The surface covered in this work is a patch of strands and loops, with a short helical stretch, on bacterial polyribonucleotide nucleotidyltransferase, an enzyme that degrades RNA. The binder was an antibody Fv. All structures and effects on binding described here were inferred by computation, and none was observed in an experiment.

Target sequence: MIEIQDDGSVTISCVSNEGAQAAKAKIEAITAEVEVGKVYDGTVVRLLDFGAIVNIMPGRDGLLHVSQIANERVNNVADYVKEGQAVRVKVLETDERGKIRLSMKALLEQQNAG

Starting Fv: VH: QVQLQESGPGLVKPSETLSLTCTVSGGSISSGSKWWGWIRQPPGKGLEWIGSILVGGSTDYNPSLKSRVTISVDTSKNQFSLKMNSMTAADTAVYYCARKASLEDLGGGGSVAGAFGYWGQGTLVTVSS VL: QSALTQPPSVSGAPGQRVAISCTGSSANISKYDPVHWYQQLPRTAPKLLIYGDSNRPSGVPDRFSGSQSGTSASLVITGLQPEDEADYFCQSVDLREAALVFGTGTKVTVL

The two are predicted to dock like this:
């Protein structure tokens, strides 16, 4: 059971340790802020002409712009990613309204620099 | 040379459904995994993206219009189409079909994401009682 | 309403320089989101004029140039010619809406 107090604190009540850990993980995912520079395991939700929408946390989608997919020219997004595909993405920036810019390319450059 | 031509009624009554077709010639709508789009322009005003379709893949819509728009493809006729429900006078516009720009066609570097390189000539749709 | 704002009109004499601003926000103009520009001659469809902030398609004169800085983009026409009289629109991606957006449009008048 998850309960939100008047002061904004959250109480977790479970009958088992495994249940308590699962509930805690869900609360942390809901309340976590997206961090610039952090790498996430995301799922491609939708293809666009200019990129893909990638879910990186519950309720948190970002845009993977086509220029950020690979170290080469990407003419068509569908040639590189598919709906439902698991991808690793780095957060390049967020805006004041919580929009998230993502990159696969940044991880490839990180590997090559290594 | 890819060419696009819009066809459909020029007059639609309020609350009825607009149905437009874009006929593609000089190339196959199925080749090259290209996005095909619809854009409209009210008389004397700016452009509004309606939506785009990737043949055999996703369809993407302007969220402000998504509840009443459907874009579809008929590959046997080399055509794609727009249906827009619940038309009002505010929907009076020139409607354009278009194809995504390609770096191969433009010859340069940089990004063409979201750009349209080929446009039909447009068809005026008037919504009037 | 478009999230990309352009001046309604600009004018210049032949040979002069005019600049058209395209003002957005961090959601639709940044170093990661290209801005494209279209020229629309009277009673014609738009034509792609500048793509990826500053690239000219083949056949576009070098008197047209584009740039992007911060949350704004600019189209500059140098050596203004009578045939440049047209409407000009910027375009980008709105990350919040996951949508393509066009600017409000600018009419260029050659005096």
């Amino acid at each position: 059971m998850i309960e939100i107090q008047d002061d904004g604190s959250v109480t977790i009540s479970c009958v088992s340790n495994e249940g308590a850990q699962a509930a805690k993980a869900k609360i942390e995912a809901i309340t976590a802020e997206v961090e610039v520079g952090k790498v996430y395991d995301g799922t491609v939700v939708r293809l666009l002409d200019f990129g893909a929408i990638v879910n990186i946390m519950p309720g948190r989608d970002g845009l993977l712009h086509v220029s950020q997919i690979a170290n080469e020219r990407v003419n068509n997004v569908a040639d590189y990613v598919k709906e439902g595909q698991a991808v690793r993405v780095k957060v390049l920036e967020t805006d004041e309204r919580g929009k998230i810019r993502l990159s696969m390319k940044a991880l490839l450059e990180q590997q090559n620099a290594g | 040379q890819v060419q696009l031509q819009e066809s459909g009624p020029g007059l639609v009554k309020p609350s009825e459904t607009l149905s437009l077709t874009c006929t593609v010639s000089g190339g196959s709508i199925s080749s090259g995994s290209k996005w095909w789009g619809w854009i409209r322009q009210p008389p004397g005003k700016g452009l509004e993206w309606i939506g785009s379709i990737l043949v055999g893949g996703s369809t993407d819509y302007n969220p402000s219009l998504k509840s009443r728009v459907t874009i579809s493809v008929d590959t046997s006729k080399n055509q794609f189409s727009l249906k827009m429900n619940s038309m009002t006078a505010a929907d009076t516009a020139v409607y354009y079909c278009a194809r995504k720009a390609s770096l191969e066609d433009l010859g340069g570097g940089g990004s063409v994401a979201g750009a349209f390189g080929y446009w039909g000539q447009g068809t005026l749709v008037t919504v009037s009682s | 309403q478009s999230a990309l704002t352009q001046p309604p009109s600009v004018s210049g004499a032949p040979g002069q320089r005019v600049a058209i601003s395209c003002t957005g926000s961090s959601a639709n103009i940044s170093k990661y989101d290209p801005v494209h520009w279209y020229q629309q001659l009277p009673r014609t469809a738009p034509k792609l004029l500048i793509y990826g902030d500053s690239n000219r398609p083949s056949g576009v004169p070098d008197r047209f140039s584009g740039s992007q800085s911060g949350t704004s983009a600019s189209l500059v026409i140098t050596g203004l010619q009578p045939e440049d009289e047209a409407d000009y629109f910027c375009q980008s991606v709105d990350l919040r809406e996951a949508a393509l957006v066009f600017g409000t449009g600018t009419k260029v008048t050659v005096l």

Heavy- and light-chain residues carry the prefixes H: and L: and are numbered sequentially along each chain; residues without a prefix belong to the target. Each mutant was built on the incumbent, the best design up to that point, and compared with it. The starting Fv could not be placed reliably on the target.

L:Val93→Trp + L:Ala99→Val, both in CDR-L3, was predicted to impair binding. Each mutation added hydrophobic bulk, but neither mutant nor parent had a dependable binding mode, so contacts could not explain the loss.

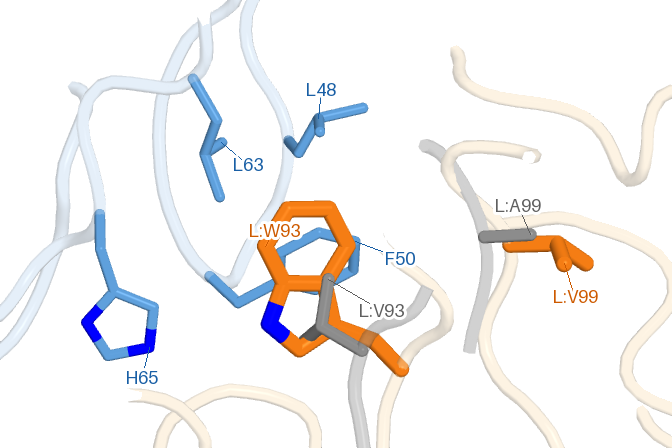
L:Val93→Trp + L:Ala99→Val with target Leu48, Phe50, Leu63 and His65; close-ups show old side chains in gray, new ones in orange and target residues in blue. Dashes in these pictures mark polar contacts in a single prediction; only those that persist from model to model count as bonds in the text.

H:Val112→Thr in CDR-H3 left predicted binding about the same. Exchanging a methyl for a hydroxyl kept the side chain's shape and did not settle the Fv's position. The starting design stayed.

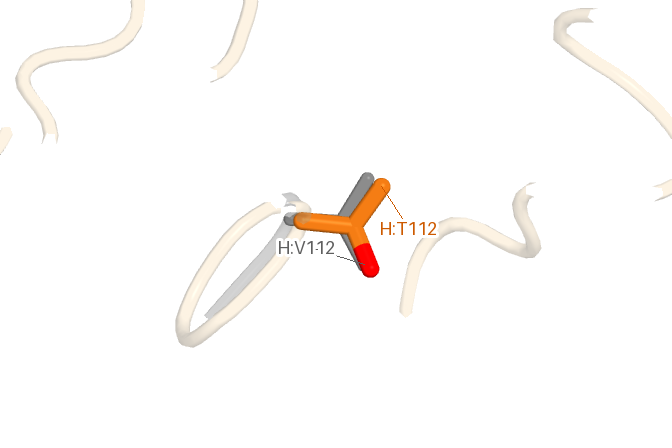
H:Val112→Thr, with no target residue near enough to draw.

H:Thr59→Asp + H:Lys100→Glu was predicted to weaken binding. The pair made CDR-H2 and CDR-H3 more negative, but with the placement still uncertain, no particular repulsion could be blamed.

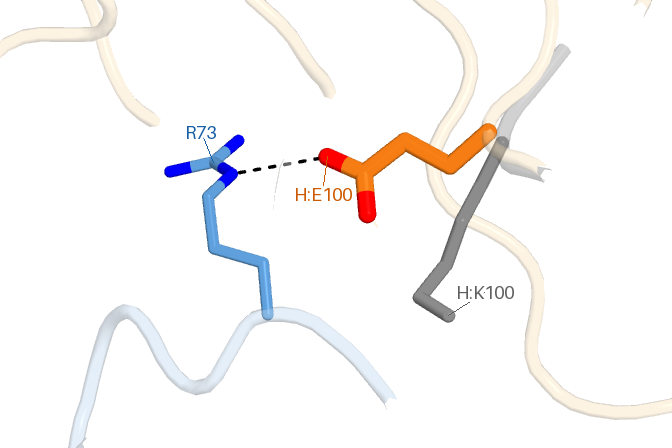
H:Lys100→Glu with target Arg73, the old binder superposed on the new pose.

For L:Asp33→Tyr in CDR-L1, the prediction was impaired binding. An aromatic ring replaced a carboxylate, again without trustworthy contacts before or after, and the starting design remained the incumbent.

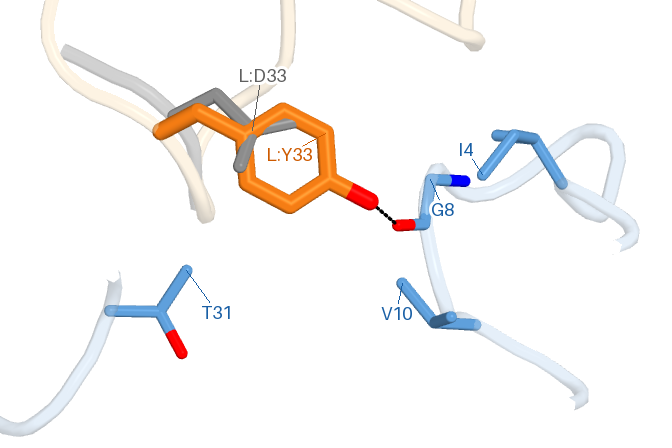
L:Asp33→Tyr with target Ile4, Gly8, Val10 and Thr31, the old binder superposed on the new pose.

L:Leu100→Lys in CDR-L3 was predicted to improve binding. Where the leucine had no definable partner, the lysine formed a salt bridge with Asp49 and lay against Phe50. Lysine offers a hydrocarbon stem and a charged tip, which plausibly suited an aromatic residue next to an acid. This single mutation gave the Fv a credible binding mode, and the mutant became the incumbent.

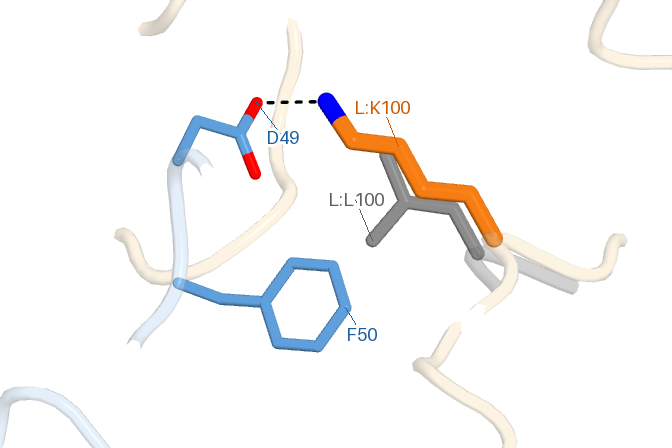
L:Leu100→Lys with target Asp49 and Phe50.

L:Ser26→Leu in CDR-L1 made little difference to predicted binding and was not kept. A backbone hydrogen bond to Lys99 gave way to one with Arg101, and L:Leu95 gained contact with Asp95. Since the bond ran through the backbone, the side chain probably mattered little.

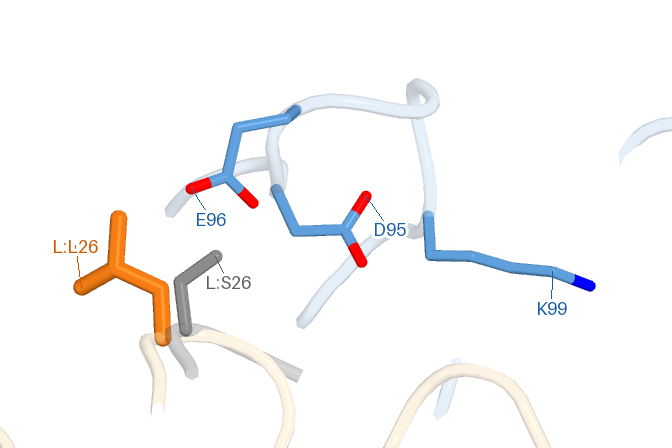
L:Ser26→Leu with target Asp95, Glu96 and Lys99.

Binding was predicted to suffer with H:Gly108→Ser + H:Gly114→Met + L:Tyr32→Trp. The CDR-H3 glycines had made glancing contacts, H:Gly108 with Arg73 and H:Gly114 with Asp49 and Phe50, while the CDR-L1 tyrosine had rested on Leu92, Glu93 and Arg101. With all three enlarged, the Fv lost its defined placement. Crowding or reduced loop flexibility was a possible cause, though no mutation could be singled out.

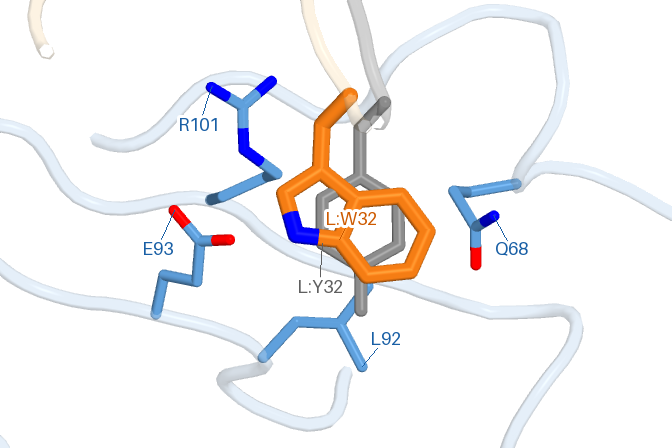
L:Tyr32→Trp with target Gln68, Leu92, Glu93 and Arg101, the mutant superposed on the earlier pose.

H:Ser33→Gln + L:Ser26→Ala had no clear effect on predicted binding and was dropped. In CDR-H1, the serine had sat against Asn76, whereas the glutamine only skimmed Asn76, Ala78 and Asp79. The alanine lost the backbone bond to Lys99 and grazed Arg101, and L:Leu95 also left Lys99. These contacts appeared to be dispensable.

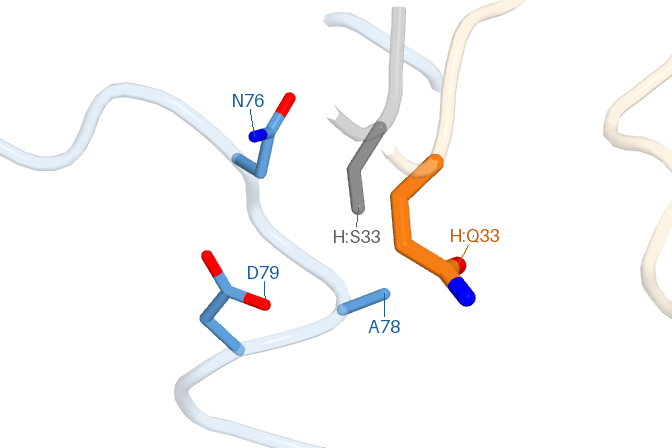
H:Ser33→Gln with target Asn76, Ala78 and Asp79.

H:Ser58→Lys + H:Gly114→Tyr was predicted to impair binding severely. The CDR-H2 serine had hydrogen-bonded to Glu83, and the glycine had lain at the edge of Asp49 and Phe50; the mutant could not be positioned with confidence. Both mutants that enlarged H:Gly114 fared poorly, suggesting little room there, although each carried other mutations.

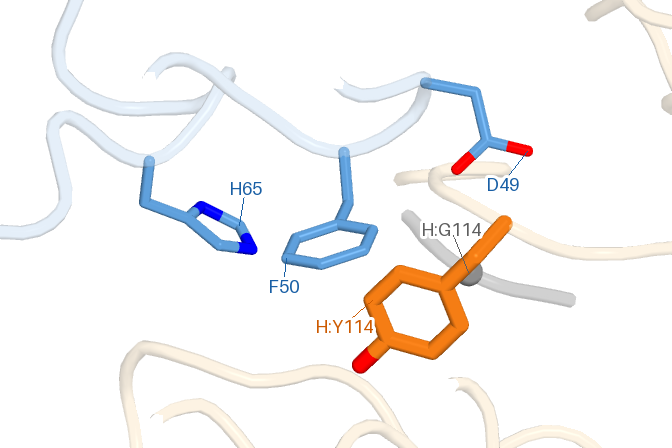
H:Gly114→Tyr with target Asp49, Phe50 and His65.

Weaker binding was predicted for L:Tyr32→Arg + L:Leu95→Asn. The tyrosine had contacted Leu92, Glu93 and Arg101, and the CDR-L3 leucine Leu63, Lys99 and Arg101. No reliable binding mode survived. Placing a positive charge near Arg101 or stripping hydrophobic cover from Leu63 could each have been responsible.

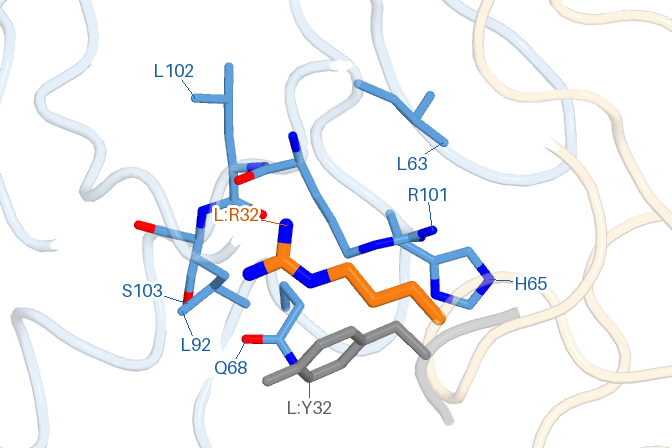
L:Tyr32→Arg with target Leu63, His65, Gln68, Leu92 and Arg101, the mutant superposed on the earlier pose.

H:Ser58→Gly + L:Ser30→Asp left predicted binding essentially unchanged. The glycine gave up the hydrogen bond to Glu83, while in CDR-L1 the aspartate traded the serine's hydrogen bond to Arg101 for a salt bridge with Lys99. L:Tyr32 also lost Leu92, and L:Leu95 lost Arg101. Gains and losses may have cancelled, and the incumbent stood.

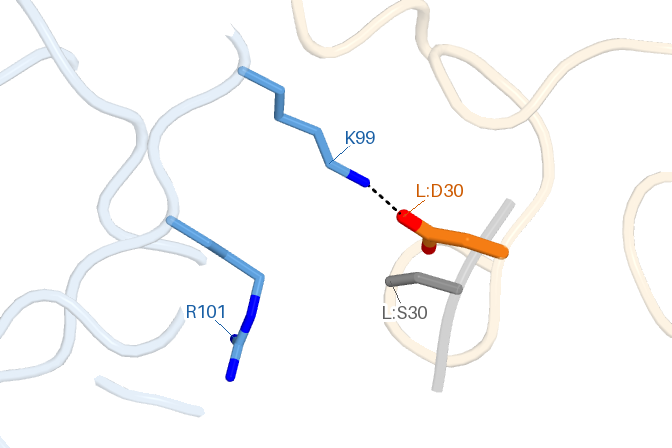
L:Ser30→Asp with target Lys99 and Arg101.

H:Ser33→Tyr + H:Glu104→Ser + H:Gly109→Lys was predicted to impair binding. Previously H:Ser33 had touched Asn76, H:Glu104 in CDR-H3 had no consistent partner, and H:Gly109 had brushed Arg73. The mutant's placement was uncertain. A lysine beside Arg73 might have been repelled, but that mutation was never tested alone.

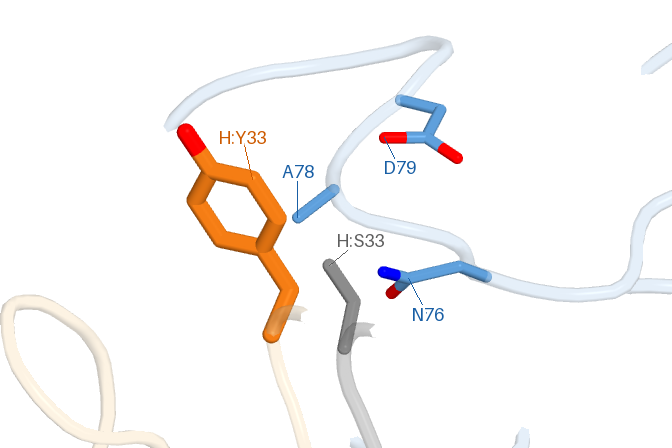
H:Ser33→Tyr with target Asn76, Ala78 and Asp79.

With H:Val112→Thr + L:Tyr32→Phe + L:Arg96→Trp, binding was predicted to improve. The CDR-L3 arginine had pressed against the like-charged Arg97. The tryptophan instead spread over Glu93, Thr94, Asp95, Lys99, Ile100 and Arg101, where a broad ring could cover the nonpolar parts of mostly polar residues. The phenylalanine left the tyrosine's partners and lightly touched His65, Ser67 and Gln68, and the threonine just reached Asn75, where valine had made no steady contact. H:Gly109 gained a backbone hydrogen bond to Arg73, while L:Ser30 lost its bond to Arg101. The tryptophan seemed the likeliest contributor, but was not isolated. All three mutations were carried forward.

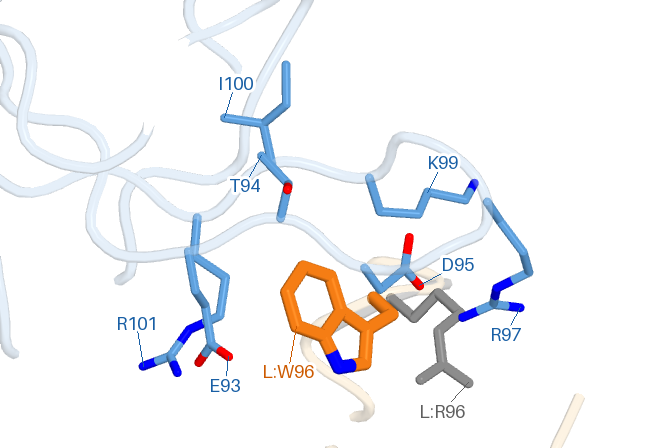
L:Arg96→Trp with target Glu93, Thr94, Asp95, Arg97, Lys99, Ile100 and Arg101, the old binder superposed on the new pose.

H:Trp35→Phe + H:Thr59→Ala was predicted to strengthen binding, and both entered the incumbent. In CDR-H1, the phenylalanine kept the tryptophan's contacts with Leu47, Leu48 and Asp49, and the alanine, like the threonine, only grazed Arg46. The differences lay nearby: H:Leu54 came to rest on Leu47, while H:Ser58 left Leu47 and gained a backbone hydrogen bond to Glu83. The smaller side chains may together have let CDR-H2 seat better.

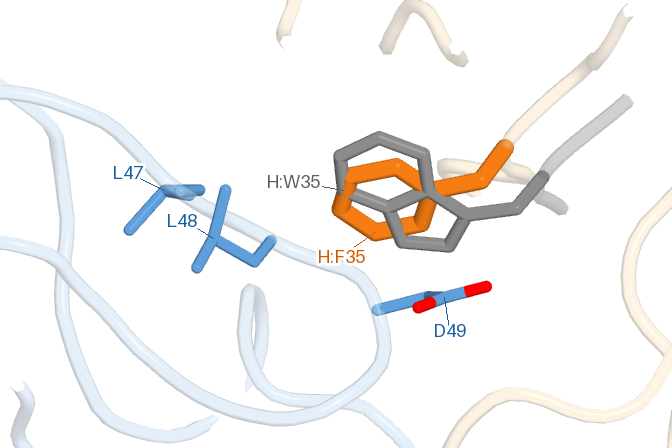
H:Trp35→Phe with target Leu47, Leu48 and Asp49.

L:Asp33→Tyr, repeated on this incumbent, was predicted to leave binding about where it was. The aspartate had no stable partner, whereas the tyrosine lay against His65 and hydrogen-bonded to Arg101, and H:Gly110 gained a backbone bond to Asn75. The added contacts brought no clear benefit, so the mutation was set aside. Its different result in the starting Fv showed that its effect depended on the background.

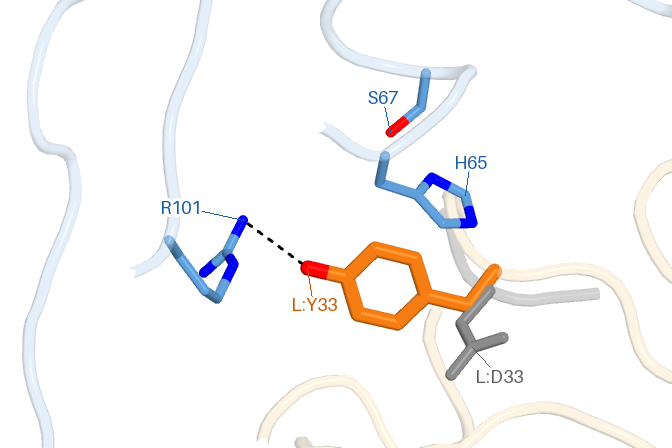
L:Asp33→Tyr with target His65, Ser67 and Arg101.

A large loss of binding was predicted for L:Val93→Ala. Both residues contacted Phe50, and H:Asp60 even gained contact with Arg46, so the contacts alone did not explain the drop. Valine's branched side chain may have filled space beside Phe50 or braced CDR-L3 in a way alanine could not. The valine stayed.

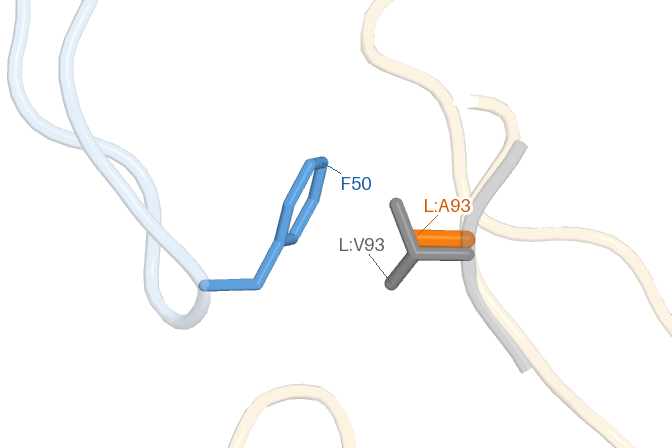
L:Val93→Ala with target Phe50.

H:Leu54→Asn + L:Phe32→Asp was predicted to improve binding and was adopted. In CDR-H2, the asparagine kept only a slight touch on Leu47, which the leucine had contacted firmly. The aspartate settled against Ser67, where the phenylalanine had merely skirted His65 and Ser67. Smaller polar residues may have suited these edges of the interface, though their separate effects were unknown.

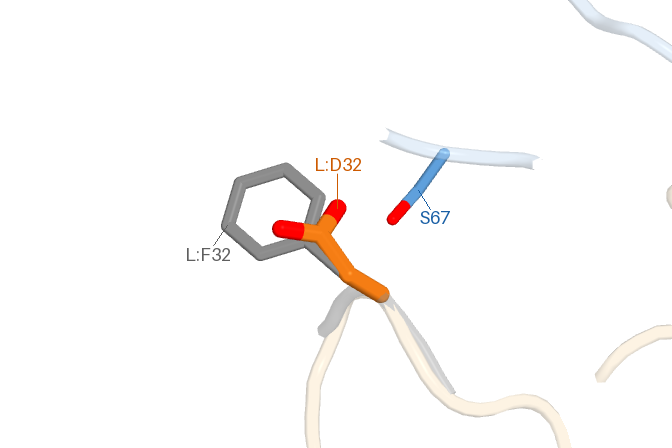
L:Phe32→Asp with target Ser67.

That mutant was the best design overall, with a confidently modelled interface and far better predicted binding than the start. It carried H:Trp35→Phe + H:Leu54→Asn + H:Thr59→Ala + H:Val112→Thr + L:Tyr32→Asp + L:Arg96→Trp + L:Leu100→Lys.

Final Fv: VH: QVQLQESGPGLVKPSETLSLTCTVSGGSISSGSKFWGWIRQPPGKGLEWIGSINVGGSADYNPSLKSRVTISVDTSKNQFSLKMNSMTAADTAVYYCARKASLEDLGGGGSTAGAFGYWGQGTLVTVSS VL: QSALTQPPSVSGAPGQRVAISCTGSSANISKDDPVHWYQQLPRTAPKLLIYGDSNRPSGVPDRFSGSQSGTSASLVITGLQPEDEADYFCQSVDLWEAAKVFGTGTKVTVL

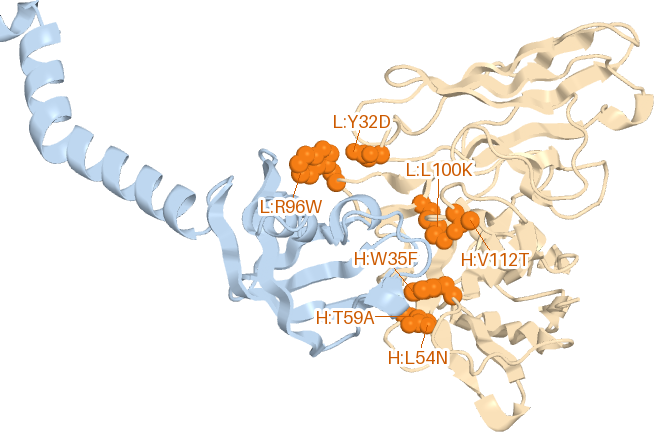
The whole final complex, with the target in pale blue, the binder in pale orange and side chains that differ from the start as orange spheres.

The predictions favored a binder anchored on Asp49 and Phe50. The clearest evidence, from single mutations, supported a lysine at L:100 that paired with the acid while lying along the ring, and valine over alanine at L:93. H:Lys100 and H:Ala113 also contacted this pair, and an aromatic H:Phe35 covered the adjoining Leu47, Leu48 and Asp49.

With less direct support, the models favored a broad aromatic at L:96 across the target residues from Glu93 to Arg101, hydrophobic L:Leu95 and L:Ala98 against Leu63, and a small polar residue at L:32 beside Ser67. Around these, H:Asp60 and L:Glu97 formed salt bridges with Arg46 and Arg97, while H:Ser58 and the backbone of H:Gly109 hydrogen-bonded to Glu83 and Arg73. Framework H:Lys66 remained close to Arg46, an untested possible repulsion.

The predictions argued most directly against shrinking L:Val93. On the evidence of combined mutations, they also disfavored enlarging the CDR-H3 glycines, especially H:Gly114, making L:Leu95 polar, and putting positive charges near Arg73, Arg97 or Arg101. New CDR-L1 contacts with Lys99 or Arg101 brought no clear predicted gain.